# Editing an antibody Fv against a bacterial pyrophosphokinase

The target is bacterial 2-amino-4-hydroxy-6-hydroxymethyldihydropteridine pyrophosphokinase.

Target sequence: MPSFPTPTDPKARFVSTSSTSNTHHTSENAILIAFGANLPTDQYGAPAQTLKAALEHLAKDGDVLVDCVSSFYETAPVPVSDQPWYVNGVARLSTDLSAHDLLSRLHDVESEFGRVRRERNAARVIDLDLVAYGRELIAEDGGIQVPHPRMAERAFVLLPLRDVAPGWVHPVLNRSVEDLISDLPSDQQIRQQADR

Starting Fv, with its heavy (H:) and light (L:) chains each numbered sequentially: VH: EVQLVESGGGLVQPGGSLRLSCAASGFTFDDYEMHWVRQAPGKGLEWVSAISAIRKITYYADSVKGRFTISRDNSKNTLYLQMNSLRAEDTAVYYCARALDGFFSHWGPFDVWGQGTLVTVSS VL: DIQMTQSPSSLSASVGDRVTITCQASQDRIYYVNWYQQKPGKAPKLLIYDASTLDTGVPSRFSGSGSGTDFTFTISSLQPEDIATYYCQQSQYLSLTFGQGTKVEIK

The predicted pose of the binder on its target:
């Protein structure tokens, strides 16, 4: 199984080729996506493997680099249901694509991976979402919204975001990721998936 | 068991104000994004406003922006809509709605609706 | 705003007929469309979300499909209790927008 470096992976070192001289490598200016899935696919198997394959596919043409991938987290469905728990994470990217073009690329990857078994399951196959694009603020009627409007409400975004961008500050709320986490309700059920 | 009950509708003159309430029961109100949707007599549905569960971030349709204020009191399980500078075209049945959550990439569908409260704006 | 255009605006059909309602989004790459049923004098009720997923307890005669711009809602065998107005809704981008509704009647 191919894998991406994580901040906490003891076998990998995060190697930044542009770390100290490039604004896209600081936590404050990070380009961040969130990902999630809770159903297997015929082609890739379990949700975590499907998500890894989706990230590889996102980066295949070389115009998007995956700099860092968070730990994967398991989260309970909300509202409570019989659906499997979700696997979630966040990735930090480097790219010259605009926020619009990046979002379009994410949707293309979702479409390619989004095989839905409608007769048997109500849950989604995979989601890829643009969370933040540096410090940009974009709010288009009927279109893109950056930062993502619901990102600050969810442990399954904030905990993995801290893994890859611990110094990140929300550009509208002006609050650090640590502060946002501290204010989350304690009843959002989430746990870090064991390393594999 | 899950229930939403709106109140506060009535007759009001143009330029007037009205405050709607929506009492929630049977579920953990604090977990859900809440919305207002309206329906003019004999017409279709129109989304009005949303408020997020935790940060209470508010969103408005252009037709009401600057005139309406959505709020919530999680300790009272109550959603509010303060409507100012009312116009004849604001005449509608106003529904509160709970959004089904669990999805990051889009807004949830409205899985629970109240029965609505009528607002009439007329001279 | 993304406009959702429903067709037809009304229809009459016999019990047992297959009924199809379409909904077209004014922009491409729409994946998250919901369908609601509203009976006279009542609040809307969610039937289908995310284009094709039936809500809990919804009869299997209801179905939905589509992505991109074109979405379809089908009642495979119309029943008397299905007299209602049906609305599509995109829930992908703000402002959230509904189709204008399709009134379904029994002949």
């Amino acid at each position: 199984m191919p894998s991406f470096p994580t901040p906490t992976d003891p076998k990998a070192r995060f190697v930044s080729t542009s770390s100290t001289s490039n604004t896209h490598h600081t936590s404050e200016n990070a380009i961040l996506i969130a990902f999630g899935a809770n159903l297997p696919t015929d082609q890739y198997g379990a949700p975590a493997q499907t998500l890894k394959a989706a990230l590889e596919h996102l980066a295949k043409d070389g115009d998007v680099l995956v700099d860092c991938v968070s730990s994967f987290y398991e989260t309970a469905p909300v509202p409570v249901s019989d659906q499997p728990w979700y696997v979630n994470g966040v990735a930090r990217l480097s790219t010259d694509l605009s926020a619009h073009d990046l979002l379009s690329r994410l949707h293309d990857v979702e479409s390619e991976f989004g095989r839905v078994r409608r007769e048997r399951n109500a849950a989604r196959v995979i989601d890829l979402d643009l969370v933040a694009y540096g410090r940009e603020l974009i709010a288009e009627d009927g279109g893109i919204q950056v930062p993502h409007p619901r990102m600050a409400e969810r442990a399954f975004v904030l905990l993995p975001l801290r893994d890859v961008a611990p110094g990140w500050v929300h550009p509208v709320l002006n609050r650090s990721v640590e502060d946002l986490i501290s204010d989350l309700p304690s009843d959002q059920q989430i746990r870090q998936q064991a390393d594999r | 068991e899950v229930q939403l009950v709106e109140s506060g509708g009535g007759l009001v003159q143009p330029g007037g104000s009205l405050r709607l309430s929506c009492a929630a029961s049977g579920f953990t109100f604090d977990d859900y994004e809440m919305h207002w949707v309206r329906q003019a007599p004999g017409k279709g549905l129109e989304w009005v406003s949303a408020i997020s569960a935790i940060r209470k971030i508010t969103y408005y349709a252009d037709s009401v922006k600057g005139r309406f204020t959505i709020s919530r009191d999680n300790s009272k399980n109550t959603l509010y809509l303060q409507m100012n500078s009312l116009r004849a075209e604001d005449t509608a049945v106003y529904y509160c709605a709970r959004a089904l959550d669990g999805f990051f990439s889009h807004w949830g569908p409205f899985d629970v609706w109240g029965q609505g409260t009528l607002v009439t704006v007329s001279s | 705003d993304i406009q959702m255009t429903q067709s037809p605006s009304s229809l009459s059909a016999s019990v047992g007929d297959r009924v199809t309602i379409t909904c077209q989004a004014s922009q491409d790459r729409i994946y998250y469309v919901n369908w609601y049923q509203q009976k006279p004098g009542k609040a809307p009720k969610l039937l289908i979300y995310d284009a094709s997923t039936l809500d809990t307890g919804v009869p299997s005669r209801f179905s939905g499909s589509g992505s991109g711009t074109d979405f379809t809602f089908t009642i495979s065998s119309l029943q008397p209790e299905d007299i209602a107005t049906y609305y599509c809704q995109q829930s992908q981008y703000l402002s959230l927008t509904f189709g204008q509704g399709t009134k379904v009647e029994i002949k």

Every structure and change in binding described here is predicted by computation, not measured.

## Round 1: H:A53P and H:G102S

Problem. H:Ala53 in CDR-H2 hydrogen-bonds through its backbone to target Glu153, while H:Gly102 in CDR-H3 has no stable contact. What do proline and serine do here?

Solution. Computed binding goes down, and the starting design remains the parent. The variant cannot be placed reliably on the target. Proline lacks an amide hydrogen and may forfeit the Glu153 bond, though the serine could also contribute.

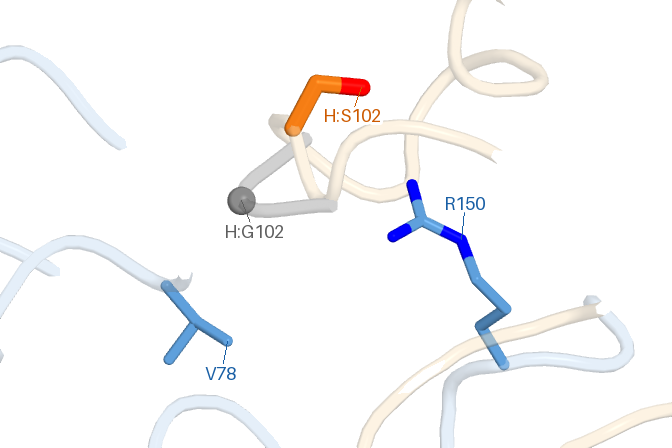
H:G102S near target Val78 and Arg150, with the old side chain gray, the new one orange and target residues blue. These views use one predicted model apiece and draw its polar contacts as dashes; the description keeps to bonds found in a majority of the models.

## Round 2: H:R55I and H:G102L

Problem. H:Arg55 in CDR-H2 forms a salt bridge with target Asp183, hydrogen-bonds to the Ala152 and Leu180 backbones, and rests against Glu153. H:Gly102 has no lasting partner. How do two hydrophobic replacements fare?

Solution. Computed binding goes down, so neither is kept. No dependable binding mode emerges. Isoleucine cannot supply arginine's charge or side-chain hydrogen bonds, a plausible cause.

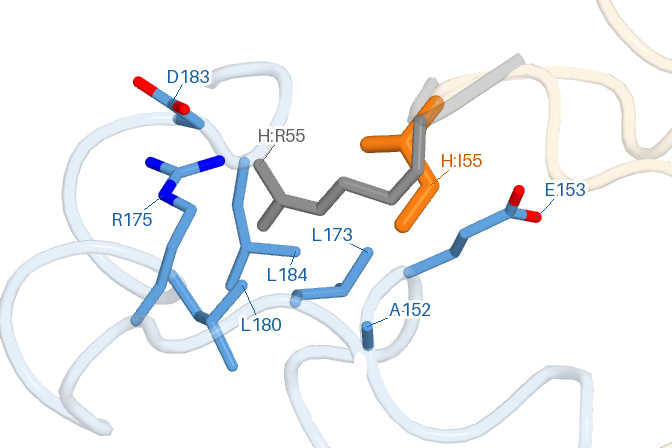
H:R55I among target residues including Ala152, Glu153, Leu180 and Asp183.

## Round 3: H:R55L and L:Y31R

Problem. H:Arg55 pairs with target Asp183. L:Tyr31 in CDR-L1 lies against target His107 and hydrogen-bonds to Ser111. What happens when one arginine leaves and another arrives?

Solution. The parent stays, as computed binding goes down. The variant's placement is uncertain. An arginine on the light chain presumably cannot replace the one at Asp183, and the tyrosine's contacts may matter too.

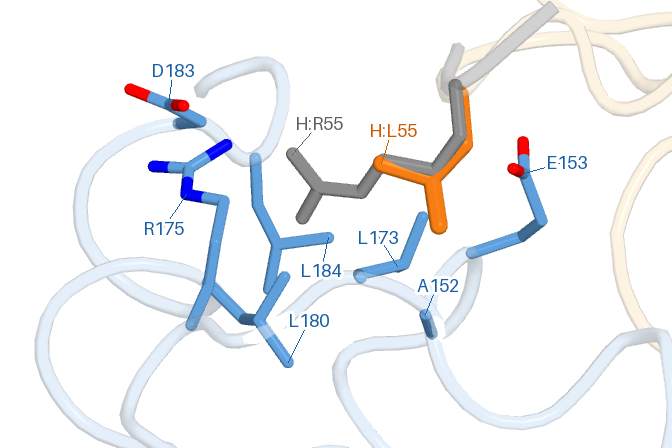
H:R55L, laid onto the parent's pose, near target Glu153, Leu180 and Asp183.

## Round 4: H:R55G and L:R29I

Problem. Besides its bonds, H:Arg55 sits near the like-charged target Arg175. L:Arg29 in CDR-L1 bonds to target Ser104 and pairs with Asp108. What follows from replacing both?

Solution. Computed binding goes down and the edits are dropped. No trustworthy complex is predicted. Giving up two salt bridges probably outweighs any relief from repulsion.

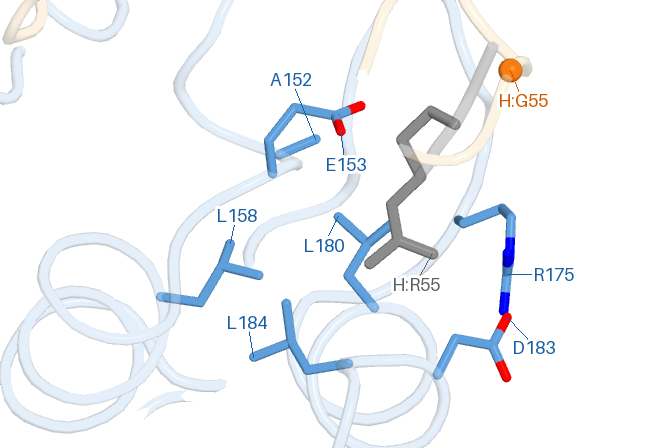
H:R55G, laid onto the parent's pose, near target Arg175, Leu180 and Asp183.

## Round 5: H:I57F and L:I30R

Problem. H:Ile57 in CDR-H2 only grazes target Pro149, and L:Ile30 in CDR-L1 holds no steady contact. How do phenylalanine and arginine compare?

Solution. Computed binding goes up sharply, making this the new parent. H:Phe57 settles against target Leu173. L:Arg30 lies along His107, hydrogen-bonds to it and forms a salt bridge with Glu110. Meanwhile L:Arg29 trades Ser104 and Asp108 for the Gly142 backbone. Hydrophobic packing and charge pairing may both help, but their shares are unknown.

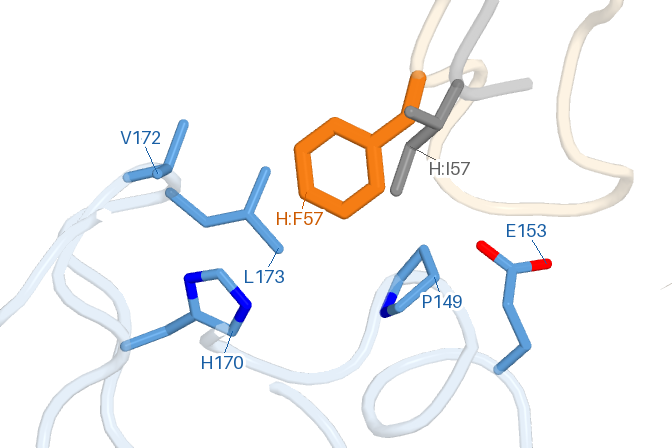
H:I57F beside target Pro149, Val172 and Leu173.

## Round 6: H:R55L and L:Y32F

Problem. H:Arg55 retains its bonds and now also touches target Leu173. L:Tyr32 in CDR-L1 brushes target Asp127. How does this parent respond to leucine and phenylalanine?

Solution. Computed binding goes down steeply, and the parent stands. The model finds no convincing placement. All four variants lacking H:Arg55 have lost ground, suggesting that its polar bonds matter, although each carries a second edit.

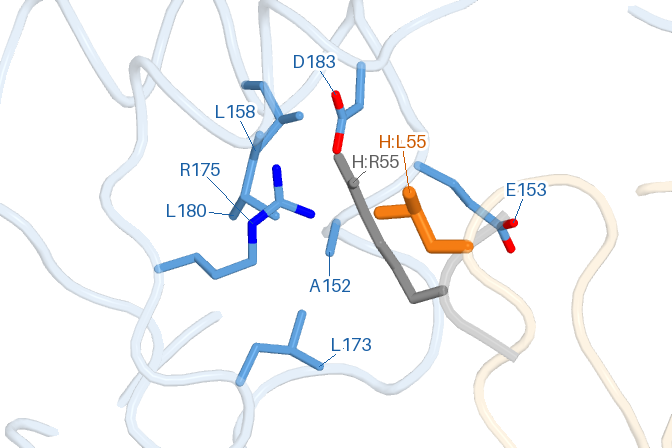
H:R55L near target Glu153, Leu173, Leu180 and Asp183.

## Round 7: L:Y31H and L:S95F

Problem. L:Tyr31 has no stable contact in this parent. L:Ser95 in CDR-L3 hydrogen-bonds to target Asp141 through both backbone and side chain. What do histidine and phenylalanine bring?

Solution. The pair is discarded because computed binding goes far down. Its pose is unresolved. Phenylalanine may be responsible, since it puts a bulky, nonpolar ring where a hydroxyl met a carboxylate.

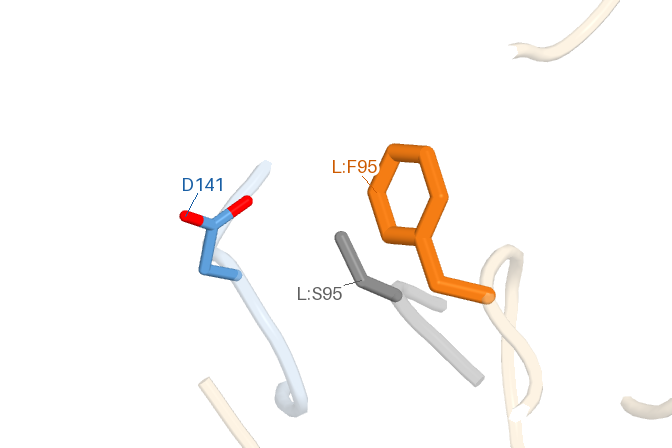
L:S95F beside target Asp141.

## Round 8: H:S52T and L:T53N

Problem. H:Ser52 in CDR-H2 touches and hydrogen-bonds to target Glu153. L:Thr53 in CDR-L2 has no regular partner. What comes of these two polar swaps?

Solution. Computed binding goes up, and both edits join the parent. H:Thr52 preserves the Glu153 bond. L:Asn53 reaches target Arg117 and Arg118, bonding to the latter's backbone, while L:Tyr49 meets Glu119. This added surface may explain the gain, despite lost packing at Pro79 and Pro149.

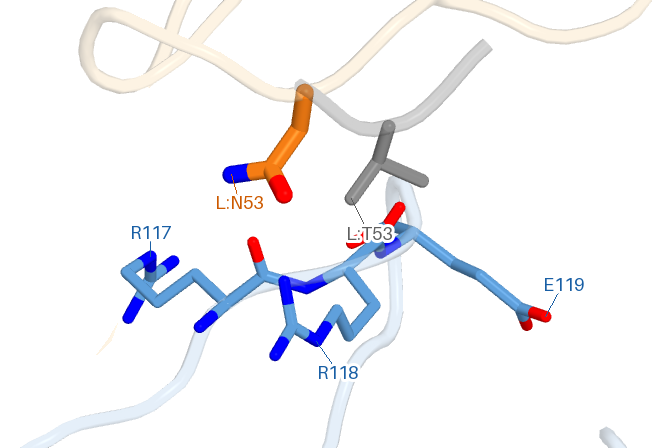
L:T53N beside target Arg117, Arg118 and Glu119.

## Round 9: H:Y59K and L:R30Y

Problem. H:Tyr59 in CDR-H2 skims target Gln145 and Pro149. L:Arg30 engages target His107 and Glu110, close to the like-charged Arg115. Which way do lysine and tyrosine move the prediction?

Solution. Computed binding goes down heavily, leaving the parent unchanged. No reliable pose is found. Tyrosine cannot form the Glu110 salt bridge, a likely cost, though the lysine's part is unknown.

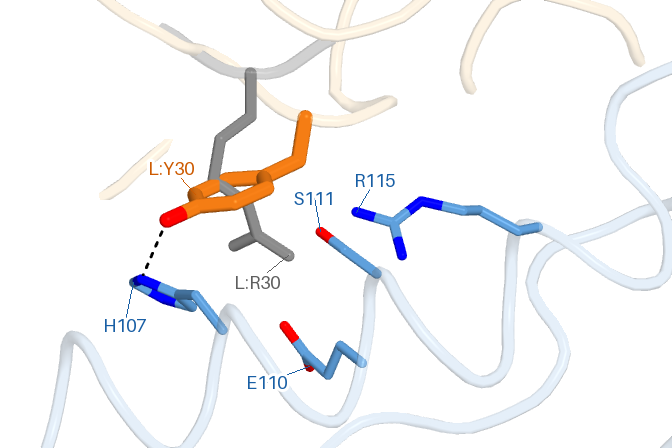
L:R30Y near target His107, Glu110, Ser111 and Arg115.

## Round 10: H:I54S and L:R30F

Problem. H:Ile54 in CDR-H2 fits against target Glu153 and Pro185, its backbone bonding to Glu153. L:Arg30 pairs with target Glu110. What is the effect of serine and phenylalanine?

Solution. Computed binding goes down by a wide margin, and neither edit survives. The complex is too uncertain to read. Serine probably covers Pro185 poorly, and phenylalanine offers Glu110 no charge.

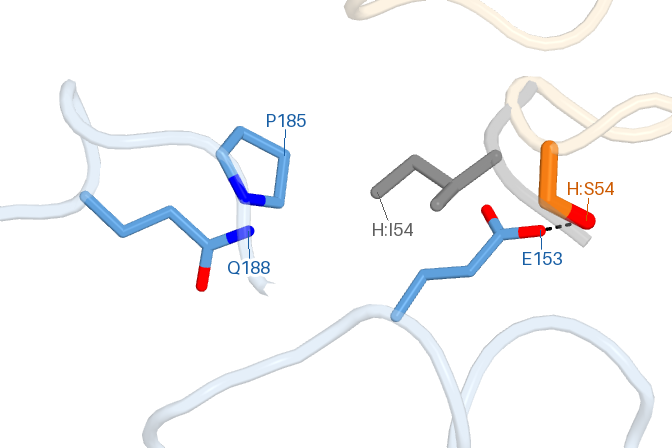
H:I54S near target Glu153, Pro185 and Gln188.

## Round 11: H:D111T and L:Y93G

Problem. H:Asp111 in CDR-H3 forms a salt bridge with target Arg120. L:Tyr93 in CDR-L3 covers target Gly142, Gly143 and Ile144. How do threonine and glycine perform?

Solution. Computed binding goes down sharply, so the parent is retained. The Fv adopts a different pose in which neither new residue holds a contact. Removing a charge pair and an aromatic surface together may destabilize the original arrangement.

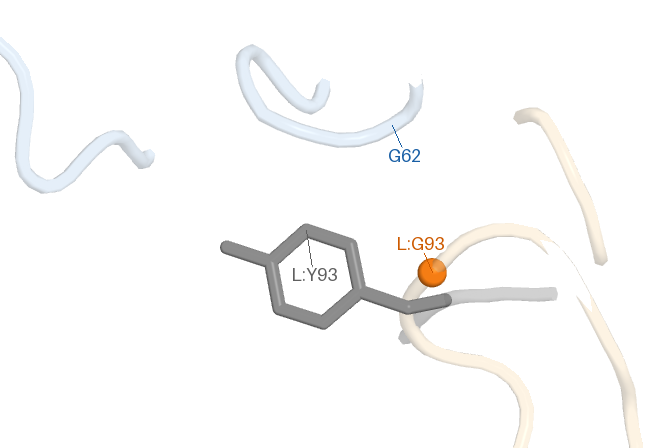
L:Y93G near target Gly62, with the old binder laid onto the new pose.

## Round 12: H:T58A and H:G102H

Problem. H:Thr58 in CDR-H2 makes no consistent contact, and H:Gly102 lightly touches target Arg150. What changes with alanine and histidine?

Solution. Computed binding goes up, and this variant becomes the parent. H:Ala58 merely grazes target Ser3. H:His102 bonds through its backbone to Arg150, and neighboring H:Phe103 gains packing on Ala34 and His148, while L:Tyr31 lets go of Arg115. CDR-H3 may be better seated, but neither edit is tested alone. The earlier declines with serine and leucine at H:102 may reflect their partner edits.

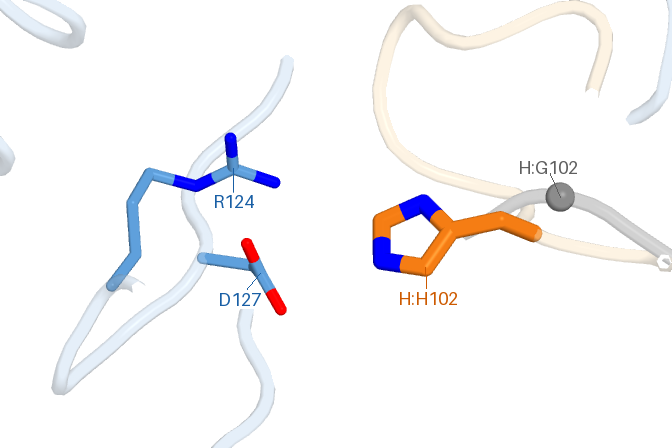
H:G102H near target Arg124 and Asp127.

## Round 13: H:D31Y and H:I54L

Problem. H:Asp31 in CDR-H1 bonds through its backbone to target Arg154 and sits near the like-charged Asp187. H:Ile54 rests on target Glu153 and Pro185. How do tyrosine and leucine compare?

Solution. Computed binding holds about level, and the parent stays. H:Tyr31 keeps the Arg154 bond, packs against Val78, Pro185 and Asp187, and hydrogen-bonds to Asp187 and Gln188. H:Leu54 reproduces isoleucine's contacts. Packing lost by H:Glu33, H:Arg55 and H:Phe103 may offset the additions.

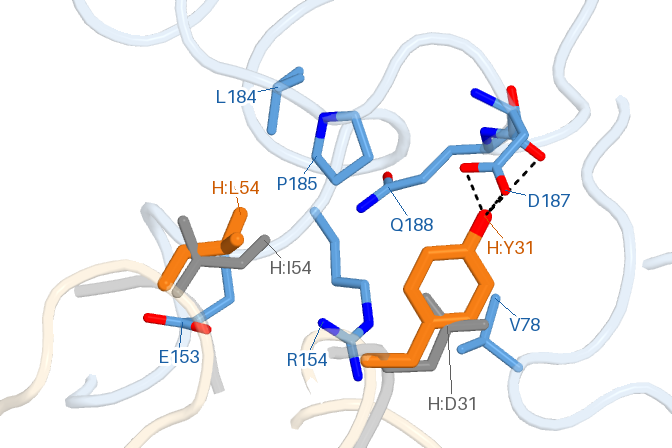
H:D31Y and H:I54L near target Val78, Glu153, Arg154, Pro185 and Asp187.

## Round 14: H:I54F and H:H106N

Problem. H:Ile54 lies against target Glu153 and Pro185, and H:His106 in CDR-H3 makes a backbone bond to target Arg150. What results from phenylalanine and asparagine?

Solution. Computed binding goes down, and the edits are set aside. Both backbone bonds persist, but the pose shifts. H:Phe54 packs on Asp183 and Pro185, while H:Phe103 loses packing on His148 and Arg150. The larger ring may displace the Fv, though asparagine could contribute.

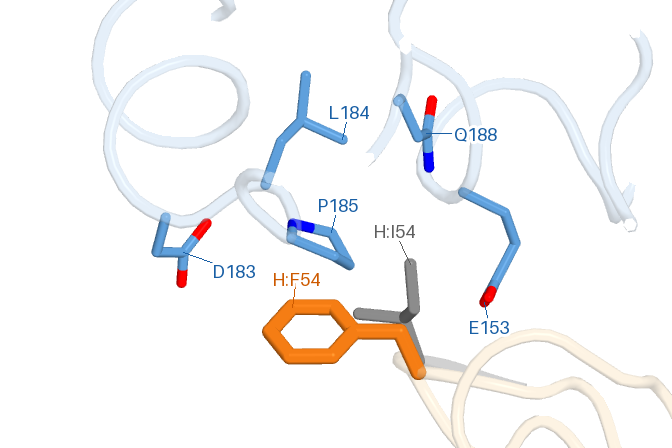
H:I54F near target Glu153, Asp183 and Pro185.

## The resulting design

The round 12 variant is best overall, with a confidently modelled interface and computed binding far above the start. It carries H:S52T, H:I57F, H:T58A, H:G102H, L:I30R and L:T53N.

Final sequence: VH: EVQLVESGGGLVQPGGSLRLSCAASGFTFDDYEMHWVRQAPGKGLEWVSAITAIRKFAYYADSVKGRFTISRDNSKNTLYLQMNSLRAEDTAVYYCARALDHFFSHWGPFDVWGQGTLVTVSS VL: DIQMTQSPSSLSASVGDRVTITCQASQDRRYYVNWYQQKPGKAPKLLIYDASNLDTGVPSRFSGSGSGTDFTFTISSLQPEDIATYYCQQSQYLSLTFGQGTKVEIK

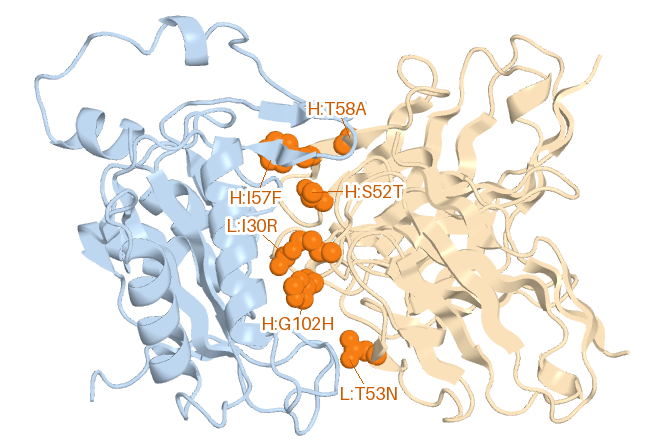
The whole final complex, with the target pale blue, the binder pale orange and side chains that differ from the start as orange spheres.

## What this target wants from a binder

Because the edits come in pairs, preferences at single positions are inferences.

Around target Glu153, the predictions favor a hydroxyl at H:52, backbone bonds from H:53 to H:55, isoleucine or leucine at H:54, and arginine at H:55 to reach Asp183. Phenylalanine at H:57 suits Leu173.

In CDR-H3, H:Phe103 lies against target His148, Met151, Phe156 and Val157, and H:Phe104 against Ala34 to Gly36, although neither is ever edited. H:Glu33 and H:Asp101 supply acidic partners for Arg150 and Arg154, and histidine fits at H:102.

On the light chain, the predictions favor arginine at L:30 for target Glu110, an aromatic at L:93 over Gly142 to Ile144, and a small hydroxyl side chain at L:95 for Asp141. The contacts of L:Asn53 are absent from the final model, so its role is less certain.

The predictions argue against uncharged replacements for H:Arg55 or L:Arg30, proline at H:53, serine or phenylalanine at H:54, glycine at L:93 and phenylalanine at L:95. Extra contacts alone, such as those of H:Tyr31, need not raise computed binding.